Designing a minibinder against a Bacteroidota flavin reductase like protein

The target is a flavin reductase like domain-containing protein from Bacteroidota.

Target sequence: MVNIKSEQIYQLEKNYRISLINSLIGYRSLNLLGTTSNDGISNLCIISSTFHLGANPPLIGLVIRPEREHNDTLRNIKATGQYTLNNILPEWYMQAHQTSASYPSGVSEFDSCGFHKQYVKDFKAPFVEESNVRIGLELREVIDLDINGTTIVIGEIVHIITEDTLIAEDGTIDHSKAKTITVAGLDTYFLPHPIGQLAYAKPGIEPHLKQNDTKANV

Starting binder sequence: SKEQEKYRNLFIFRMFAMQLKVAAKKLLSEEKFEEGYKKWRAVHDSVKVETTKEEIFAKFQEMLKIFGLKVKGLSFDSFFDSDFFFSLNFSLN

In silico complex, binder last:
């Protein structure tokens, strides 16, 4: 059992610190982020910094690092106000990983990493056709953080493209059936297996399976 | 491992298949490209993570026939050699 304090963290070797800090929060949301320029040049990059921000309005946030490695993604989001988030399946996780490589400006990662674009009417950003849970977003807020120069991008969900068999009766997306993968750290991919679905927790009530709660409510 | 090799084989196929599509769009008329695209897509979608190396290579050769293209130095061994990817040169048959 160890306790690594702040001053010790700042003294760690750079790559060791990066690996430690990026892996601490466990399994992360994982998507391919699809964008386009005003000139129609598409971009695609793997992103593991997405977070839920509310159901009404339906909001998703994400974090983008400072633009110092020719990152067209943030530029495209600001210019067009539209972008996509697309789940990743196990059979092409290596292609998804490859989108994190530093491709030159004007080179589309869709082409370079072997992904097909899906376009929908009146929506500029391409979806990833290979994904089975695809989210179209419209930009609502951009927040630049002074503390480390990262940018929070907040978007409203305006498209949900999926198979109706992946939407459970209660509205939950069945990511296990979809075979959605996740990541820990920057480079370790997992196909999660659910261990159980519990009823809404209440004080003084024993935790129980959600399916059993249907009987209790009768 | 054998499981990691299957993922690598699919990766190689999809990277080459997309480069072939990009080359076909550049080298062919729009009409000829569109004639071949559906057949190319059907072959592309037929390759799964469990598809063998031999079948993958055969499917890629089928894609070349669909668009009437060739690749200098293409062989079973060179197809799965990552250095070959960076020297890939498509031309009309």
């Amino acid at each position: 059992m160890v306790n690594i304090k702040s001053e010790q963290i700042y003294q760690l070797e750079k790559n060791y610190r990066i690996s430690l800090i990026n892996s601490l929060i466990g399994y992360r949301s994982l998507n391919l982020l699809g964008t386009t320029s005003n000139d129609g040049i598409s971009n695609l990059c793997i992103i593991s910094s997405t977070f839920h921000l509310g159901a009404n309005p339906p909001l998703i946030g994400l974090v983008i690092r400072p633009e110092r490695e020719h990152n067209d993604t943030l530029r495209n989001i600001k210019a067009t106000g539209q972008y996509t988030l697309n789940n990743i399946l196990p059979e092409w996780y290596m292609q998804a990983h490859q989108t994190s490589a530093s491709y030159p400006s004007g080179v589309s990662e869709f082409d370079s990493c072997g992904f097909h674009k899906q376009y929908v009417k009146d929506f500029k950003a391409p979806f990833v056709e290979e994904s089975n849970v695809r989210i179209g977003l419209e930009l609502r807020e951009v927040i630049d953080l002074d503390i480390n120069g990262t940018t929070i991008v907040i978007g409203e969900i305006v498209h949900i493209i999926t198979e109706d068999t992946l939407i459970a009766e209660d509205g939950t997306i069945d990511h296990s059936k979809a075979k959605t993968i996740t990541v820990a750290g920057l480079d370790t991919y997992f196909l999660p297996h659910p261990i159980g679905q519990l009823a809404y927790a209440k004080p003084g009530i024993e935790p129980h399976l959600k399916q059993n709660d249907t009987k209790a409510n009768v | 491992s054998k499981e990691q090799e299957k993922y690598r084989n699919l990766f190689i196929f999809r990277m080459f298949a997309m480069q072939l599509k990009v080359a076909a769009k550049k080298l062919l008329s729009e009409e000829k490209f569109e004639e071949g695209y559906k057949k190319w897509r059907a072959v592309h979608d037929s390759v799964k993570v469990e598809t063998t190396k031999e079948e993958i290579f055969a499917k890629f050769q089928e894609m070349l026939k669909i668009f009437g293209l060739k690749v200098k130095g293409l062989s079973f061994d060179s197809f799965f050699d990552s250095d070959f990817f960076f020297s890939l040169n498509f031309s009309l048959n």

All structures and outcomes here come from computational prediction, and none has been tested by experiment.

1. The starting binder is the first template, the design against which edits are judged. What happens if its methionine 18, in the first helix, is changed to lysine? The edit is predicted to diminish binding greatly. Met18 lies against the target's Asp111, Gly114 and His116, whereas the lysine design cannot be placed reliably on the target. A nearby aspartate might seem to invite a positive charge, but this spot probably suits an uncharged chain that can shed water and lie against the surface.

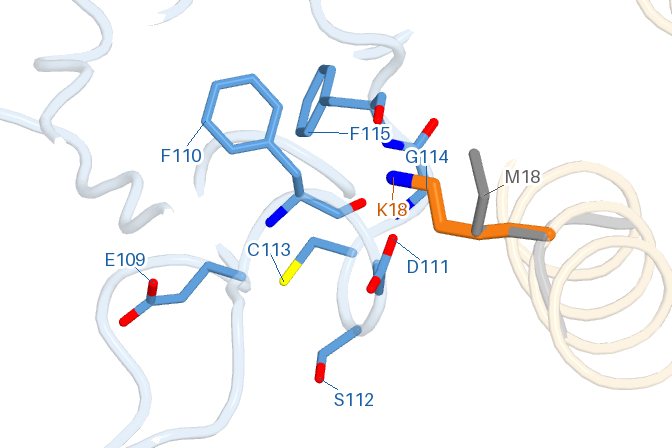
Methionine 18 to lysine, overlaid on the template's pose near target residues Glu109 to Phe115, with the old side chain gray, the new one orange and the target's residues blue. In every panel, a dashed line is a polar contact in that particular model; only those that persist from model to model count as bonds in the text.

2. Can the binder's second helix take arginine 41 to lysine, which keeps the positive charge? This design is predicted to bind far worse. Arg41 rests against the target's His116 and forms a salt bridge with its Glu129, and with lysine no dependable binding position emerges. Charge alone appears insufficient: arginine reaches farther, and its flat tip can lie against a ring while donating hydrogen bonds.

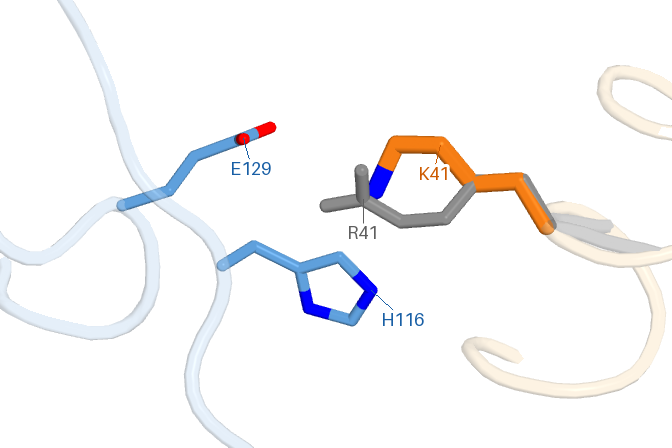
Arginine 41 to lysine, overlaid on the template's pose, with the target's His116 and Glu129.

3. What if arginine 41 to lysine is paired with lysine 21 to phenylalanine in the first helix? The pair is predicted to be strongly deleterious. Lys21 only grazes the target's His116, and an aromatic ring could in principle offer that histidine more surface, but the complex is too uncertain to show it. Since the edit at 41 is already damaging alone, we learn only that Phe21 does not rescue it.

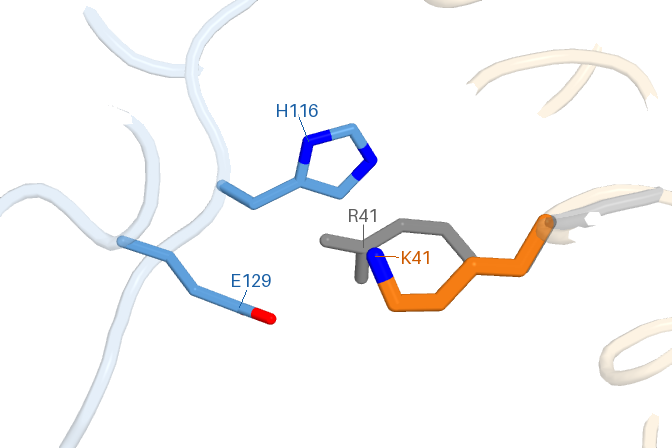
Arginine 41 to lysine in the doubly edited design, overlaid on the template's pose beside the target's His116 and Glu129.

4. How does the binder fare with arginine 41 to alanine? Predicted binding again falls sharply. The design has no trustworthy placement, and a methyl group can neither pair with the target's Glu129 nor cover its His116. Together with the lysine result, this suggests that the site needs both arginine's charge and its shape.

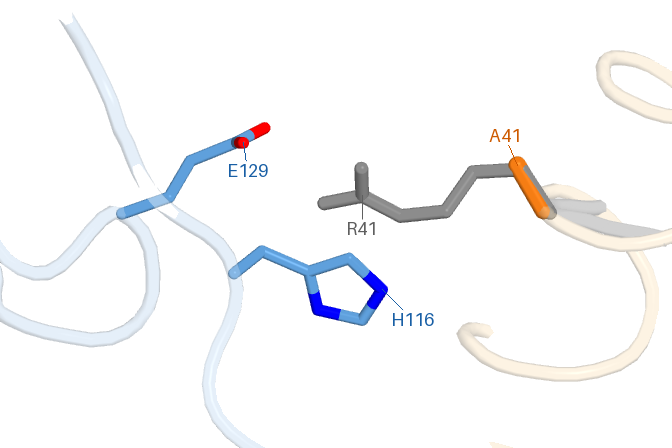
Arginine 41 to alanine, overlaid on the template's pose, with the target's His116 and Glu129.

5. What comes of arginine 8 to tyrosine together with lysine 21 to glutamate, both in the first helix? These edits are predicted to boost binding greatly. Arg8 only skims the target's Met94, while Tyr8 settles against it, a natural pairing of an aromatic ring with a sulfur-bearing chain. Glu21 turns a marginal contact with the target's His116 into a hydrogen bond, although the binder's His44 loses touch with that residue. Either edit or both could account for the gain, and this design becomes the template.

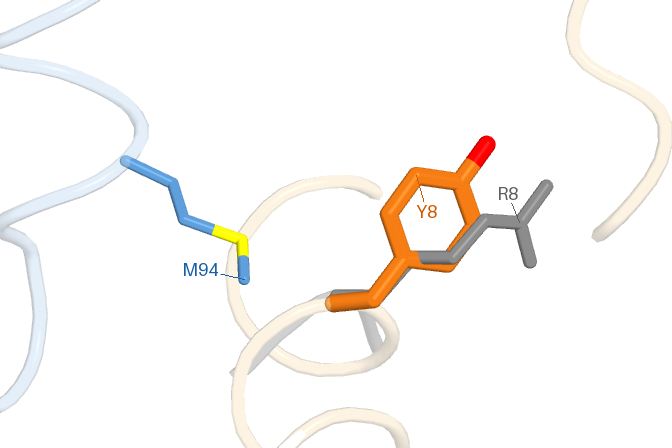
Arginine 8 to tyrosine beside the target's Met94.

6. Now what about glutamate 21 to methionine, with tyrosine 37 to aspartate in the second helix? The design is predicted to bind much worse. Its position on the target becomes uncertain. Methionine cannot reproduce Glu21's hydrogen bond to the target's His116, and aspartate replaces a ring at the fringe of that histidine with a short, charged group. Both changes could matter, and their effects cannot be separated.

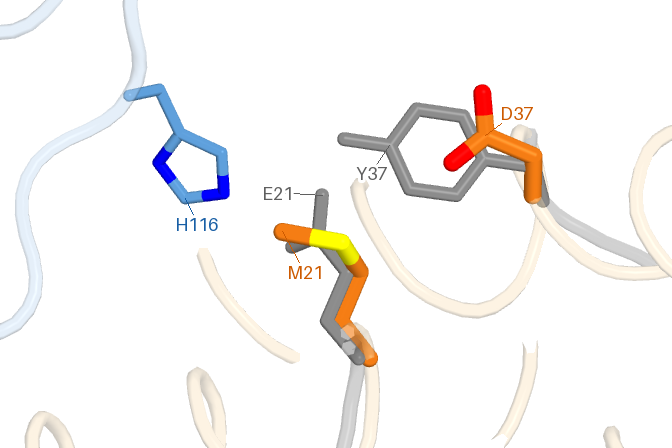
Glutamate 21 to methionine and tyrosine 37 to aspartate, overlaid on the template's pose near the target's His116.

7. What does a charge reversal in the first helix, arginine 14 to glutamate, do? It is predicted to be highly deleterious. In the template, Arg14 lies along the target's Trp92 and Gln95, but the glutamate design finds no convincing arrangement. The shorter chain probably covers these residues poorly, and its charge may be repelled by the target's nearby Glu130.

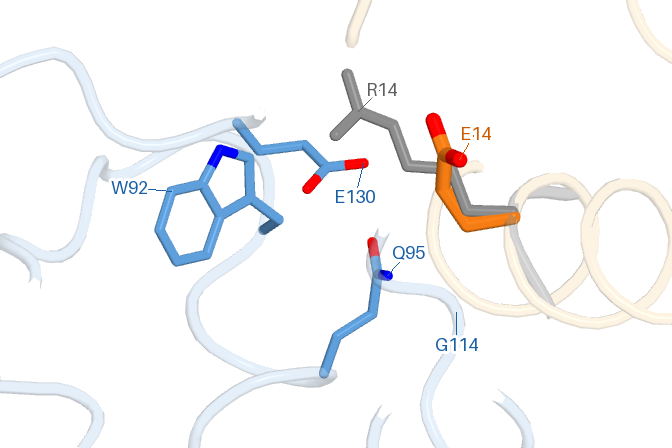
Arginine 14 to glutamate, overlaid on the template's pose, with the target's Trp92, Gln95, Gly114 and Glu130.

8. Suppose the binder receives tyrosine 8 to methionine and phenylalanine 11 to asparagine, a helical turn apart: how does it fare? The combination is predicted to diminish binding severely. Met8 hardly reaches the target's Met94. Phe11 lies on the target's Met94 and Gln95, whereas Asn11 hydrogen bonds to the backbone of Pro90, Glu91, Tyr93 and Met94. The binder shifts, and its Tyr7 leaves the target's Tyr93 and Met94 while gaining Leu191. New hydrogen bonds need not be an improvement, and here they seem not to repay the loss of aromatic packing.

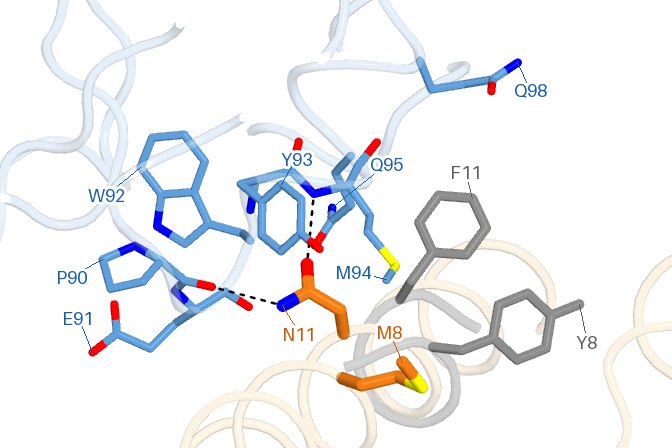
Phenylalanine 11 to asparagine and tyrosine 8 to methionine, with the target's Pro90 to Gln95 and Gln98.

9. Does it matter if valine 22, farther along the first helix, is changed to alanine? Yes, this design is predicted to bind worse. Val22 just brushes the target's Asp111, and Ala22 makes no lasting contact. Elsewhere, the binder's Arg14 gains a hydrogen bond to the target's Gln95, but its Met15 parts from Ser112 and Cys113, and its Tyr7 from Met94. Even a marginal side chain may help seat the helix.

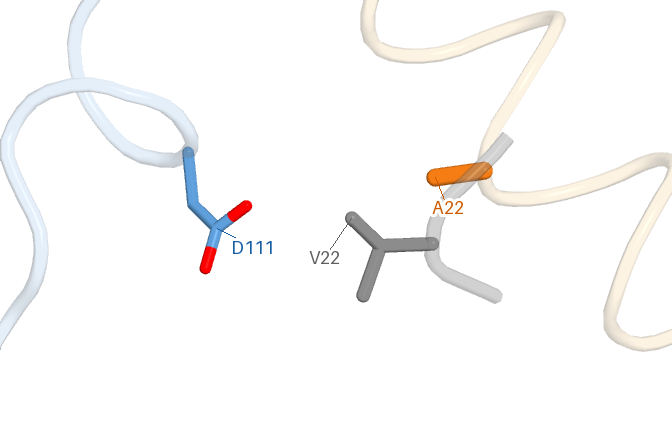
Valine 22 to alanine near the target's Asp111.

10. And what of valine 22 to leucine? This edit is predicted to be beneficial. Leu22 reaches far enough to rest on the target's Asp111, which valine only approaches. The order of alanine, valine and leucine suggests that reach matters here, and leucine also suits a helix better than valine does. The leucine design is carried forward as the template.

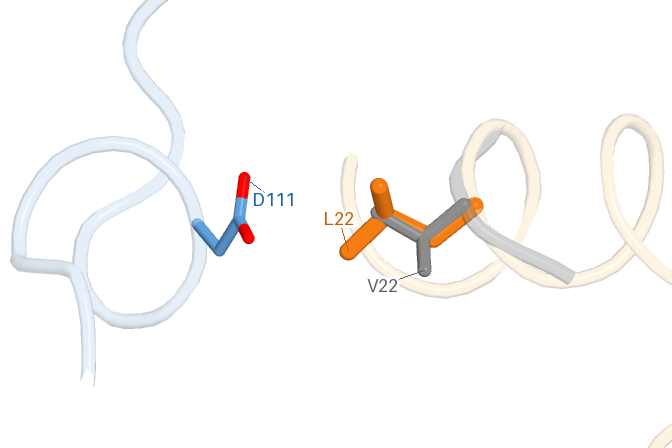
Valine 22 to leucine near the target's Asp111.

11. How do tyrosine 8 to valine and methionine 15 to tyrosine, both in the first helix, work together? They are predicted to diminish binding substantially. Val8 still meets the target's Met94, but Tyr15 keeps no steady hold where Met15 fits against the target's Ser112 and Cys113. The binder's Met18 also loses the target's Asp111 and Phe115. A rigid ring may fit poorly where flexible methionine adapts, though the smaller residue at 8 could share the blame.

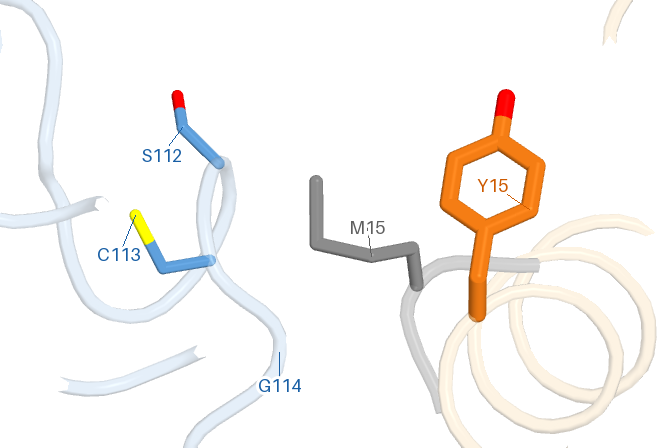
Methionine 15 to tyrosine, with the target's Ser112, Cys113 and Gly114.

12. What follows from tyrosine 7 to methionine and phenylalanine 11 to tryptophan in the same helix? The resulting design is predicted to bind far worse. Tyr7 spans the target's Pro90, Glu91, Tyr93 and Met94, and Met7 keeps all but Pro90. Trp11 meets the same residues as phenylalanine, yet the binder's Tyr8 comes away from the target's Met94. Lost coverage at 7 or crowding at 11 may be responsible, but these modest contact changes do not fully explain so large a drop.

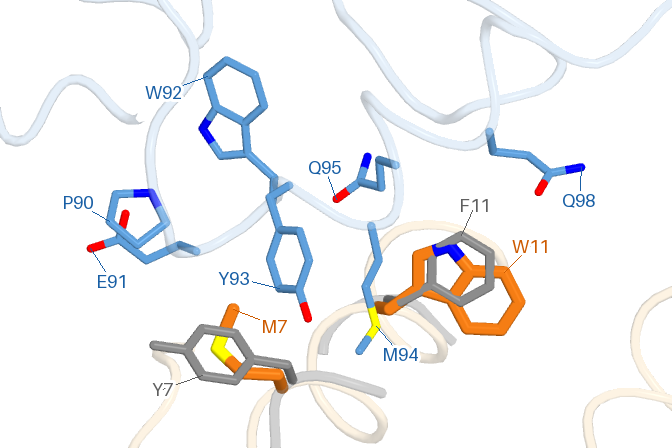
Tyrosine 7 to methionine and phenylalanine 11 to tryptophan, with the target's Pro90 to Gln95 and Gln98.

13. Can the binder accept tyrosine 7 to isoleucine along with tyrosine 37 to leucine? The pair is predicted to be very deleterious. No reliable complex emerges. Isoleucine probably cannot match the broad footprint of Tyr7 around the target's Pro90 and Tyr93, while leucine removes the ring bordering the target's His116. Neither position is edited alone, so the cause stays unresolved.

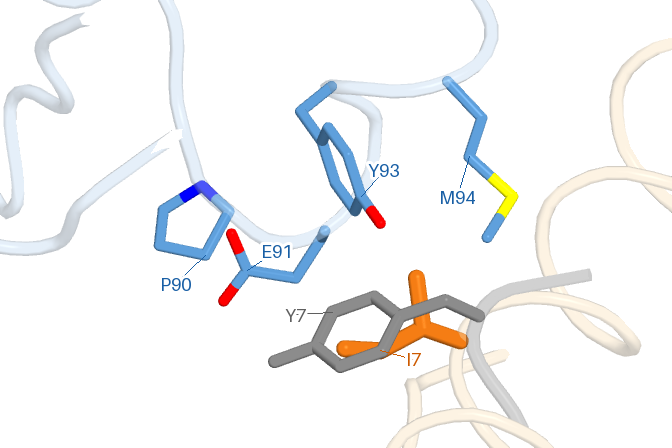
Tyrosine 7 to isoleucine, overlaid on the template's pose, with the target's Pro90, Glu91, Tyr93 and Met94.

14. What is the effect of phenylalanine 11 to leucine combined with arginine 14 to tyrosine? This design is predicted to bind worse. Leu11 still touches the target's Met94 and Gln95, and Tyr14 still touches its Trp92 and Gln95, but the binder's Tyr8 again loses Met94. Keeping the same neighbors apparently does not ensure the same fit, and the missing ring at 11 or the missing charge at 14 could be the reason.

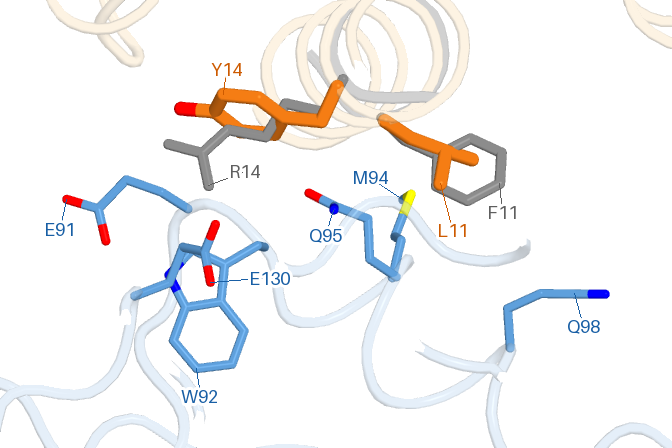
Arginine 14 to tyrosine and phenylalanine 11 to leucine, with the target's Glu91, Trp92, Met94, Gln95, Gln98 and Glu130.

15. What about phenylalanine 11 to tyrosine on its own? The edit is predicted to be neutral. Tyr11 sits on the target's Met94 and Gln95 just as phenylalanine does, so the shared ring seems to do the work, with the hydroxyl merely tolerated. The template keeps Phe11.

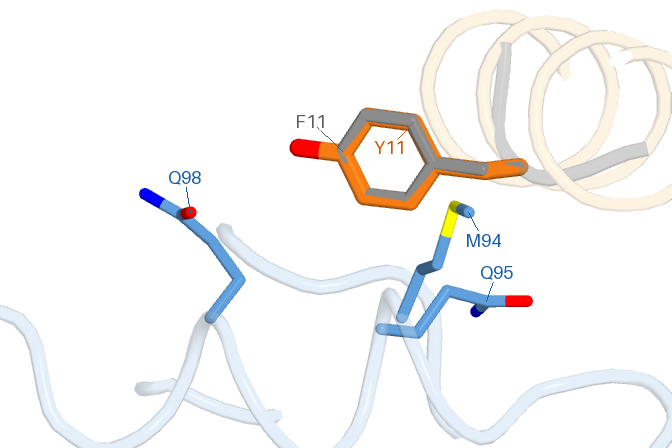
Phenylalanine 11 to tyrosine, with the target's Met94, Gln95 and Gln98.

16. Does methionine 63 to leucine, in the binder's third helix, make a difference? It is predicted to leave binding essentially unchanged. Neither side chain has a lasting contact with the target, and exchanging similar nonpolar residues away from the interface probably disturbs little. The template keeps Met63.

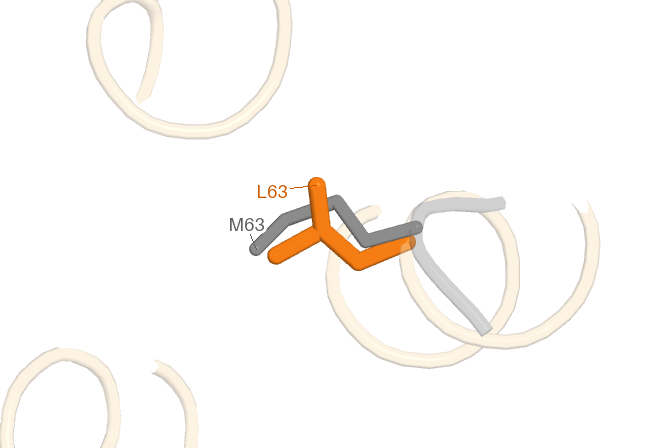
Methionine 63 to leucine, with no target residue near enough to be drawn.

The best design overall is the tenth, which carries arginine 8 to tyrosine, lysine 21 to glutamate and valine 22 to leucine. It is predicted to bind far better than the starting binder, with a confidently modelled interface.

Final binder sequence: SKEQEKYYNLFIFRMFAMQLELAAKKLLSEEKFEEGYKKWRAVHDSVKVETTKEEIFAKFQEMLKIFGLKVKGLSFDSFFDSDFFFSLNFSLN

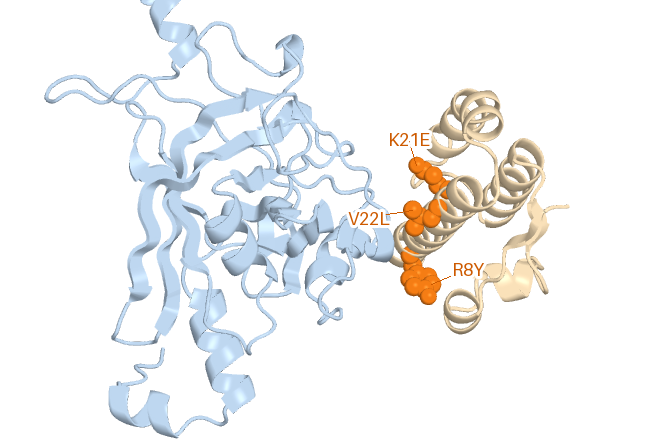
The whole final complex, with the target pale blue, the binder pale orange and the side chains that differ from the start as orange spheres.

What does this target want from a binder? The predictions favor a helix that bridges two patches. At the target's Pro90 to Gln95, they favor tyrosines at binder positions 7 and 8, phenylalanine or tyrosine at 11, and arginine at 14. The binder's Gln4 adds a hydrogen bond to the target's Tyr93, and its Leu10 rests on Glu91, though neither is tested.

At the target's Asp111 to His116, the predictions favor flexible methionines at binder positions 15 and 18, a hydrogen bond acceptor such as glutamate at 21, and a side chain with leucine's reach at 22. The binder's Gln19, also untested, hydrogen bonds to the backbone of Asp111, and its Arg41 reaches from the second helix to His116 and Glu129. The support for positions 7, 8, 15 and 21 comes only from paired edits and is less certain.

The predictions most clearly discourage lysine at 18, glutamate at 14, alanine at 22, and lysine or alanine at 41. More tentatively, they discourage giving up the rings at 7, 8, 11 and 37, enlarging the ring at 11 to tryptophan, or introducing one at 15.